# Side-chain replacements in an antibody against an OB-fold protein

The target is a nucleic acid binding OB-fold protein of the tRNA/helicase type: MSTERPTPPDGYEQFESEDPDSDVPTVELGPGDVLEGLVLDLTEGEGEYGPWYRLKIKDESRGVVRYFAKDEVKRAAASDSIEVGEQIWVAMDTDEVTLERDDGSTHDYNPTMVAFPGGD

The starting binder is an antibody Fv, numbered sequentially along each chain: VH: EVQLVESGGGLVQPKGSLKLSCAASGFTFSDSVMNWVRQAPGKGLEWVARILSKRRNYATYYADSVKDRFTISRDDSQSMLYLQMNNLKTEDTAMYYCVRIATLKYNGRRIKGLAYWGQGTLVTVSA VL: DIQMTQSTSSLSASLGDRVTISCRASQDIEKFLNWYQQKPDGTVKVLIYYANILGSGVPSRFSGSGSGTDYSLTISNLEQEDIATYFCQQDYGQHWTFGGGTKLEIK

Here is the predicted structure of the unmutated complex.
Amino acid sequence: MSTERPTPPDGYEQFESEDPDSDVPTVELGPGDVLEGLVLDLTEGEGEYGPWYRLKIKDESRGVVRYFAKDEVKRAAASDSIEVGEQIWVAMDTDEVTLERDDGSTHDYNPTMVAFPGGD
Amino acid sequence: EVQLVESGGGLVQPKGSLKLSCAASGFTFSDSVMNWVRQAPGKGLEWVARILSKRRNYATYYADSVKDRFTISRDDSQSMLYLQMNNLKTEDTAMYYCVRIATLKYNGRRIKGLAYWGQGTLVTVSA
Amino acid sequence: DIQMTQSTSSLSASLGDRVTISCRASQDIEKFLNWYQQKPDGTVKVLIYYANILGSGVPSRFSGSGSGTDYSLTISNLEQEDIATYFCQQDYGQHWTFGGGTKLEIK
Repeated sequence: MSTERPTPPDGYEQFESEDPDSDVPTVELGPGDVLEGLVLDLTEGEGEYGPWYRLKIKDESRGVVRYFAKDEVKRAAASDSIEVGEQIWVAMDTDEVTLERDDGSTHDYNPTMVAFPGGD
Repeated sequence: EVQLVESGGGLVQPKGSLKLSCAASGFTFSDSVMNWVRQAPGKGLEWVARILSKRRNYATYYADSVKDRFTISRDDSQSMLYLQMNNLKTEDTAMYYCVRIATLKYNGRRIKGLAYWGQGTLVTVSA
Repeated sequence: DIQMTQSTSSLSASLGDRVTISCRASQDIEKFLNWYQQKPDGTVKVLIYYANILGSGVPSRFSGSGSGTDYSLTISNLEQEDIATYFCQQDYGQHWTFGGGTKLEIK
């Protein structure tokens, strides 16, 4: 009939998993997409192709999401230019940039941009 | 060693103005996020304002209680933090502290706290 | 703004006791909560970062816990030097706020 939630005895510490964000979706931006909201968290690590930076953002339209920083967002994270607790605007440009590789081939991509409010 | 020394406090009448200064040393000031925190006599701590580093174009944030009356600013070449206080009210009476954030990284997460405090300078707003 | 509530404004305990000070946020602050100690002479020291990370040089008898809206600071084996006022503070939003403080006295 009744269910009672057990709690640890006094003097015990309850173990909790390391990643409380495991069920927060990760978004990928497409051309013209905007991610705008409060930066809740910034984490970093080392990957196969160098460092990565992951933001947790309370986006005004999507709710709470995770985003792996690219382009100017990644450069901002790497230079300690992103403050947890502030608003951020992230957008993938609809205009493409063309890169030329060492072998003369080309590669087009849509760069990601970042902006911040000027403060109060 | 980090040192923060406030000055410029004193007695001022309501609707008056006062400018506080904080001289900083012992760290790279231009990389820092700086704050003012105040404490009214017999009361708790109240965060007042912060100013971000040069890389963030000195963006500012203010508590609602002081917004549009106080202006936080800095001079990185002199390692100085300032608080211009205008239209002062009796409830602005407090000890004002210059405070530097410490930034830590724990398991890849960036966290912070108000770790370095000056001795404070007293502002009294009284008719 | 996010309001921080320390429901106990003063607390009295004996040397050697274990003491717990509570702090409640008006919304989920995701463990972005710090604890500060203000000694009677007015000096302020950060004790705990991010709900449970001990600050540099802080004795291990201090510990923090909590998540969501509910947080606590525990002082075990209370010592004379622990006479102080303790403040919680959130840095989750753009506008930071402190709790009202809990003054700890030793009998």

The target site includes the strand residues Leu38 to Glu44, Lys56, Lys58, Gly85 and Glu86, the helical Ala77 and Ser79, and the loop segments Asp80 to Val84 and Phe116 to Asp120. It mixes acidic side chains with hydrophobic ones.

All structures and binding changes here are computed, and none has been checked by experiment. Each round modifies the incumbent, the best design so far. Antibody residues are labelled heavy-chain or light-chain, and their contact partners belong to the target.

## Round 1: light-chain Glu30Tyr

With Glu30Tyr in light-chain CDR-L1, the design is expected to be a much stronger binder. The glutamate forms a salt bridge with target Lys56 but also lies near the like-charged Asp21. Tyrosine instead packs against Leu40 and Lys58. Light-chain Phe32 and Gly93 gain contacts with target Gly85, and light-chain His95 packs on Asp120. Added packing and relief of repulsion probably outweigh the lost salt bridge. This variant becomes the incumbent.

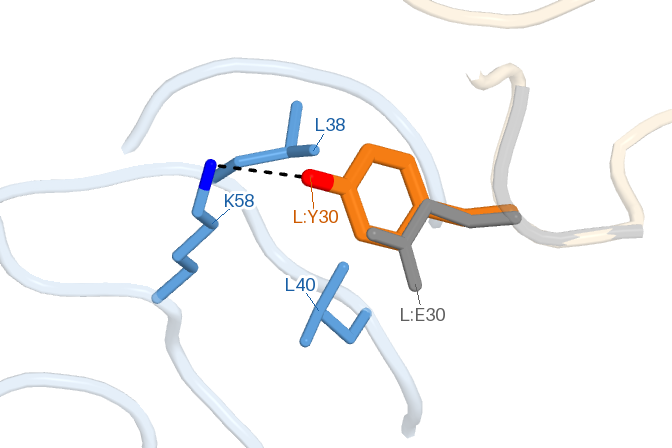
Light-chain Glu30Tyr, with the old side chain overlaid in gray, the new one in orange, and target Leu38, Leu40 and Lys58 in blue. Dashes in these pictures mark polar contacts in a single prediction; a bond that most other predictions lack is treated as absent in the text.

## Round 2: heavy-chain Arg55Phe

The predicted effect of Arg55Phe in heavy-chain CDR-H2 is negative. Arginine rests against target Ser79, whereas phenylalanine only grazes Ser79 and Ser81. A rigid ring may fit this polar patch less well than a long, flexible side chain. Arginine stays.

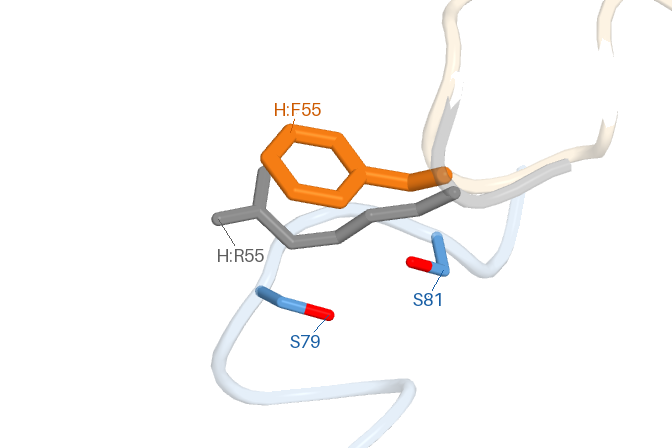
Heavy-chain Arg55Phe beside target Ser79 and Ser81.

## Round 3: heavy-chain Arg55Tyr/Gly108Ser

Heavy-chain Arg55Tyr/Gly108Ser is expected to give a weaker binder. Tyrosine makes only glancing contact with target Ser79 and Ser81. In CDR-H3, the backbone-to-backbone hydrogen bond from Gly108 to target Glu44 gives way to one from serine to that residue's backbone. Heavy-chain Arg56 also switches its hydrogen bond from the Ser81 backbone to that of Pro117. Either replacement could be responsible, and neither is kept.

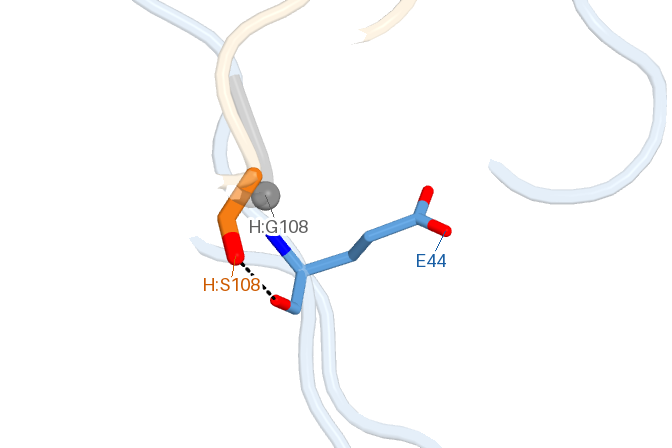
Heavy-chain Gly108Ser beside target Glu44.

## Round 4: heavy-chain Lys112Phe

For Lys112Phe in heavy-chain CDR-H3, the predicted effect is strongly negative. Lysine donates a hydrogen bond to the backbone of target Val84, which a phenylalanine side chain cannot do. The variant has no reliable modelled pose, so blaming the lost bond or the ring's bulk is only an inference. The incumbent stands.

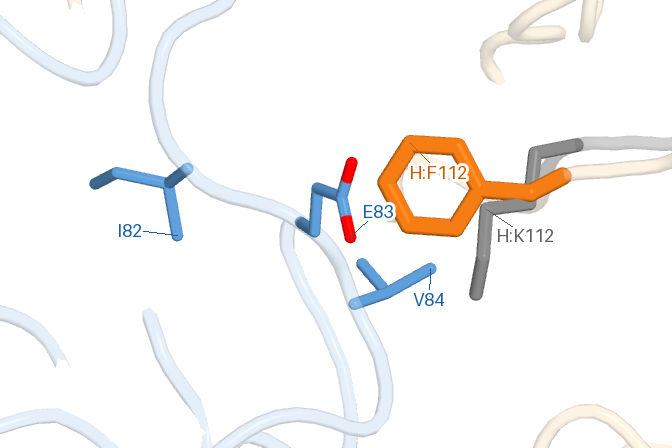
Heavy-chain Lys112Phe laid onto the incumbent's pose, near target Ile82, Glu83 and Val84.

## Round 5: heavy-chain Arg56Phe/Thr103His

The heavy-chain pair Arg56Phe/Thr103His is expected to make a far weaker binder. Arg56, in CDR-H2, forms a salt bridge with target Glu86, hydrogen-bonds to the Ser81 backbone and packs on Ser81 and Phe116. Thr103, in CDR-H3, lies against Asp80. The variant cannot be placed on the target with confidence. Losing the arginine's polar contacts is a plausible cause, but the histidine may contribute. Both are discarded.

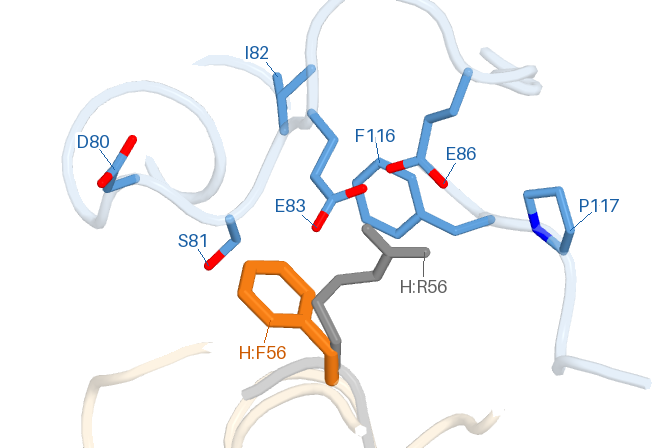
Heavy-chain Arg56Phe laid onto the incumbent's pose, near target Ser81, Glu86 and Phe116.

## Round 6: heavy-chain Arg55Val

Heavy-chain Arg55Val has a negative predicted effect. Valine packs on target Ser81 instead of Ser79. New hydrogen bonds from heavy-chain Arg56 to the Pro117 backbone and from heavy-chain Tyr61 to Glu86 do not compensate. Every replacement tried here loosens the Ser79 contact and removes a positive charge near an acidic loop, and either loss could matter. Arginine is retained.

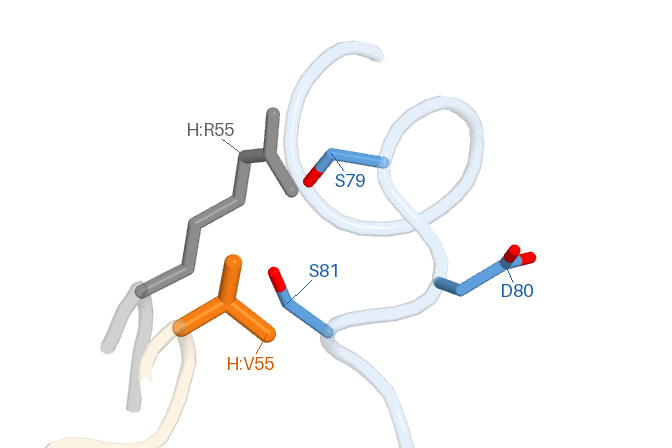
Heavy-chain Arg55Val beside target Ser79, Asp80 and Ser81.

## Round 7: heavy-chain Arg109Gly

Arg109Gly in heavy-chain CDR-H3 yields what is expected to be a much weaker binder. Arginine both packs on target Asp41 and forms a salt bridge with it. With glycine, no dependable pose emerges. Removing the side chain presumably sacrifices that contact and may make the loop more flexible. The replacement is dropped.

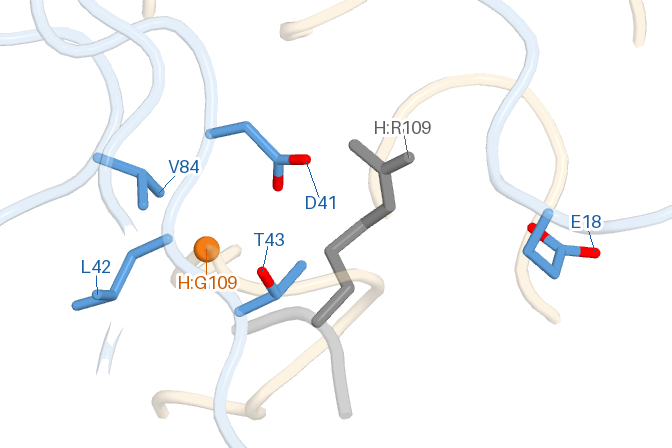
Heavy-chain Arg109Gly laid onto the incumbent's pose, near target Asp41, Leu42 and Thr43.

## Round 8: heavy-chain Lys105His/Gly108His

The predicted effect is negative for Lys105His/Gly108His in heavy-chain CDR-H3. Lys105 packs on target Glu44 and pairs with its charge, while His105 offers only a hydrogen bond. His108 keeps the glycine's backbone bond to Glu44 and adds another to the same backbone. Histidine is mostly uncharged at neutral pH, so the missing salt bridge may explain the result, though the replacements are not tested separately. Neither is adopted.

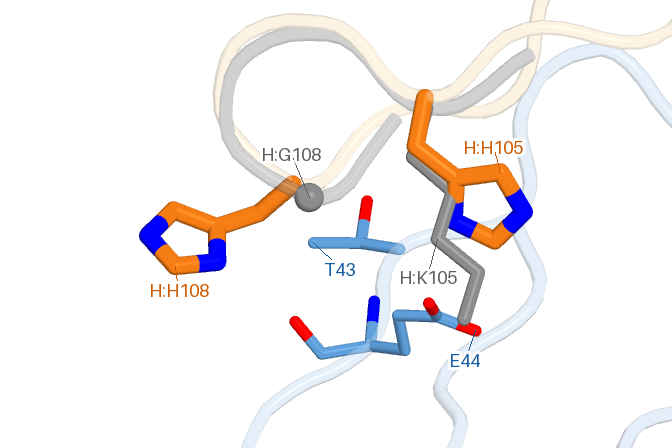
Heavy-chain Lys105His/Gly108His beside target Thr43 and Glu44.

## Round 9: light-chain Gly93Val

A design carrying Gly93Val in light-chain CDR-L3 is expected to be a weaker binder. Glycine makes a backbone-to-backbone hydrogen bond with target Gly85, which valine scarcely reaches. Light-chain Tyr30 loses its packing on Lys58, and light-chain Phe32 its packing on Gly85, although some contacts form elsewhere. A branched side chain probably hinders the close approach of the backbones. Glycine remains.

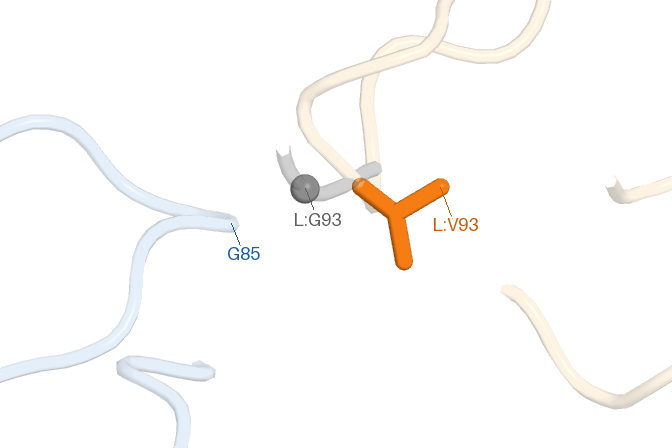
Light-chain Gly93Val beside target Gly85.

## Round 10: heavy-chain Ser53Lys

For Ser53Lys in heavy-chain CDR-H2, the predicted effect is positive. Serine has no consistent contact with the target, but lysine reaches far enough to hydrogen-bond to the backbone of Ser79 and Asp80. Its amino group suits backbone carbonyls where a helix runs into a loop, and no existing contact appears to be given up. The variant becomes the incumbent.

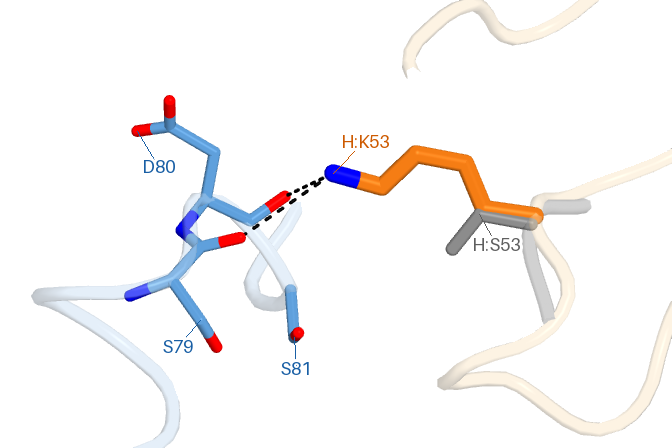
Heavy-chain Ser53Lys beside target Ser79, Asp80 and Ser81.

## Round 11: light-chain His95Pro

His95Pro in light-chain CDR-L3 has a large negative predicted effect. Histidine hydrogen-bonds to target Asp120 and packs against it, while proline holds no lasting contact. Heavy-chain Tyr61 and Lys67 also lose their packing on Asp120, and heavy-chain Lys112 its packing on Val84. Despite gains at target Glu86 and Pro117, the pattern suggests that histidine helps secure the target's C-terminal end. It stays.

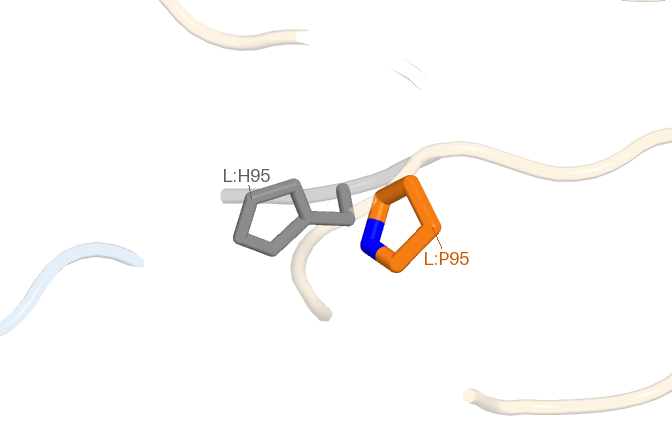
Light-chain His95Pro with the old binder laid onto the new pose, where no target residue is near enough to draw.

## Round 12: heavy-chain Gly108Ala/Arg109Asp

With heavy-chain Gly108Ala/Arg109Asp, the antibody is expected to be a far weaker binder. In the incumbent, these positions supply the backbone bond to target Glu44 and the salt bridge to Asp41. The variant's pose is too uncertain to read contacts from. Aspartate would probably repel Asp41, but a contribution from alanine cannot be excluded. The pair is set aside.

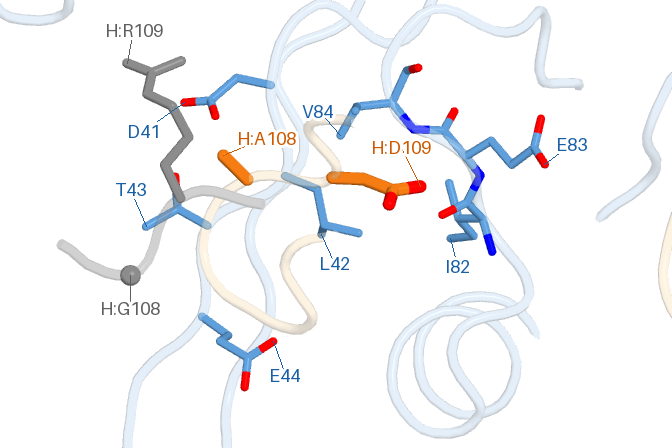
Heavy-chain Gly108Ala/Arg109Asp laid onto the incumbent's pose, near target Asp41 to Glu44.

## Round 13: heavy-chain Arg56Lys

The predicted effect of heavy-chain Arg56Lys is strongly negative. Lysine preserves the charge, yet the model finds no trustworthy pose. Arginine's longer reach and flat guanidinium group may be what lets it engage target Glu86, Ser81 and Phe116 together, a reading that also fits round 5. Arginine is kept.

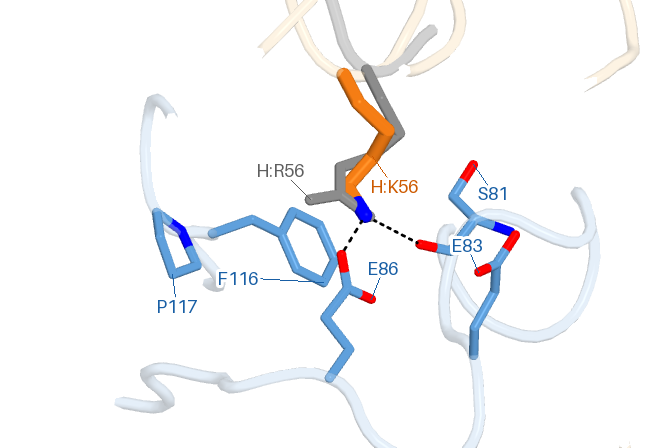
Heavy-chain Arg56Lys near target Ser81, Glu86 and Phe116.

## Round 14: heavy-chain Arg110Asn

Arg110Asn in heavy-chain CDR-H3 is expected to produce a much weaker binder. Asparagine preserves the backbone bond and packing with target Leu42, and adds a hydrogen bond to its backbone. It loses arginine's salt bridges to Glu44 and Asp80 and the bond to the Ala77 backbone. Heavy-chain Arg109 also now sits near the like-charged target Lys56. A short, neutral side chain apparently cannot link strand, helix and loop, and the incumbent is unchanged.

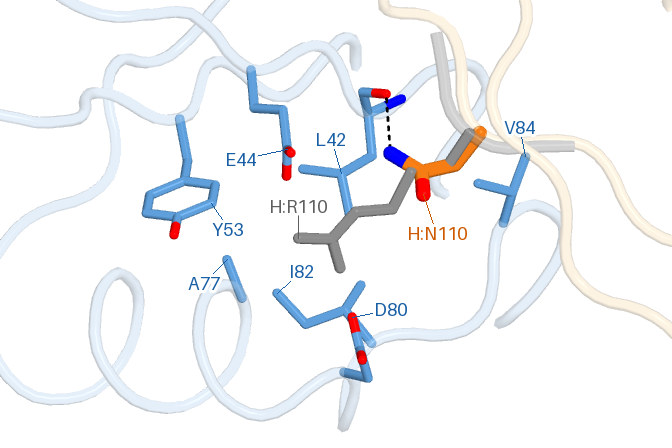
Heavy-chain Arg110Asn among target Leu42, Glu44, Ala77 and Asp80.

## Round 15: light-chain Tyr92Val/Gln94Asn

Tyr92Val/Gln94Asn in light-chain CDR-L3 is expected to give a stronger binder. Valine keeps tyrosine's packing on target Leu38 and adds Gly85, while light-chain Tyr30 now reaches Leu38 too. Position 94 stays peripheral: glutamine brushes Glu86, Gln87 and Pro117, and asparagine only Pro117. Smaller side chains may allow a snugger fit, but the credit cannot be divided. Both enter the incumbent.

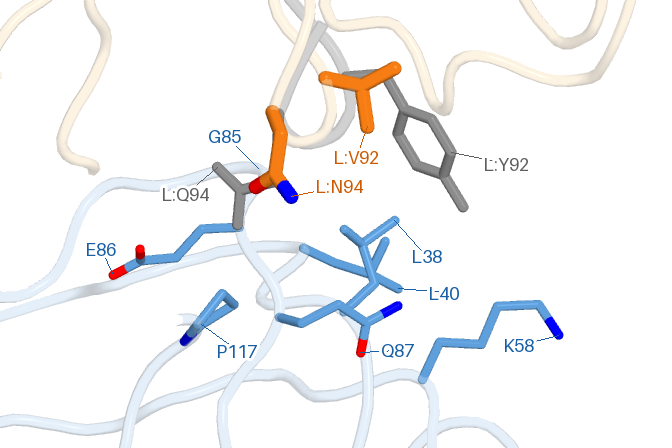
Light-chain Tyr92Val/Gln94Asn near target Leu38, Gly85, Glu86 and Pro117.

## Round 16: heavy-chain Arg109Tyr

The predicted effect of heavy-chain Arg109Tyr is roughly neutral. Tyrosine gives up the salt bridge to target Asp41, but packs on Asp41 and Thr43 and removes the like-charge encounter with Lys56. These changes seem to cancel. Alongside the glycine and aspartate variants, this suggests that a large side chain matters more here than a positive charge. The incumbent keeps arginine.

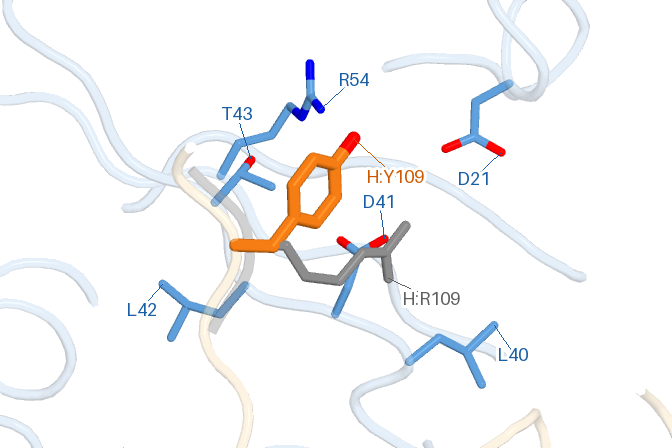
Heavy-chain Arg109Tyr near target Asp41 and Thr43.

## The resulting design

The best design comes from round 15 and combines heavy-chain Ser53Lys with light-chain Glu30Tyr/Tyr92Val/Gln94Asn. Its interface is modelled with confidence, and it is expected to be a much stronger binder than the starting antibody.

Its sequences are: VH: EVQLVESGGGLVQPKGSLKLSCAASGFTFSDSVMNWVRQAPGKGLEWVARILKKRRNYATYYADSVKDRFTISRDDSQSMLYLQMNNLKTEDTAMYYCVRIATLKYNGRRIKGLAYWGQGTLVTVSA VL: DIQMTQSTSSLSASLGDRVTISCRASQDIYKFLNWYQQKPDGTVKVLIYYANILGSGVPSRFSGSGSGTDYSLTISNLEQEDIATYFCQQDVGNHWTFGGGTKLEIK

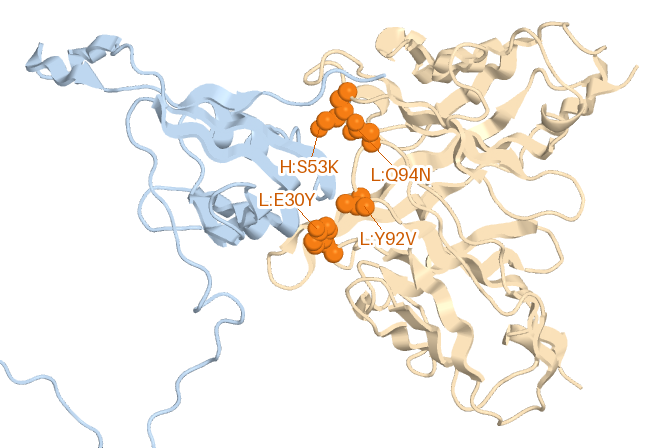
The final complex, with the target in pale blue, the binder in pale orange and the side chains that differ from the start as orange spheres.

## What this target wants from a binder

On the heavy chain, the predictions favor long, basic side chains facing the target's acids and backbone carbonyls. Arg56 serves target Glu86 and Ser81, and Arg110 spans Glu44 and Asp80. Lys53 and Lys112 bond to the backbone of target Ser79, Asp80 and Val84. Arg55 is preferred beside Ser79 and, less certainly, Lys105 beside Glu44. Position 109 accepts arginine or tyrosine against Asp41.

On the light chain, they favor uncharged packing around target Leu38, Leu40 and Gly85, supplied by Tyr30, Phe32 and Val92, the last tested only together with Asn94. Gly93 allows backbone pairing with target Gly85, and His95 holds Asp120 alongside heavy-chain framework residues 60 to 62.

The predictions argue against glutamate at light-chain 30, a branched side chain at light-chain 93 and proline at light-chain 95. On the heavy chain, they discourage phenylalanine or valine at 55, phenylalanine at 112, glycine or probably an acid at 109, and shortening Arg56 or Arg110, even when, as at 56, the charge is preserved.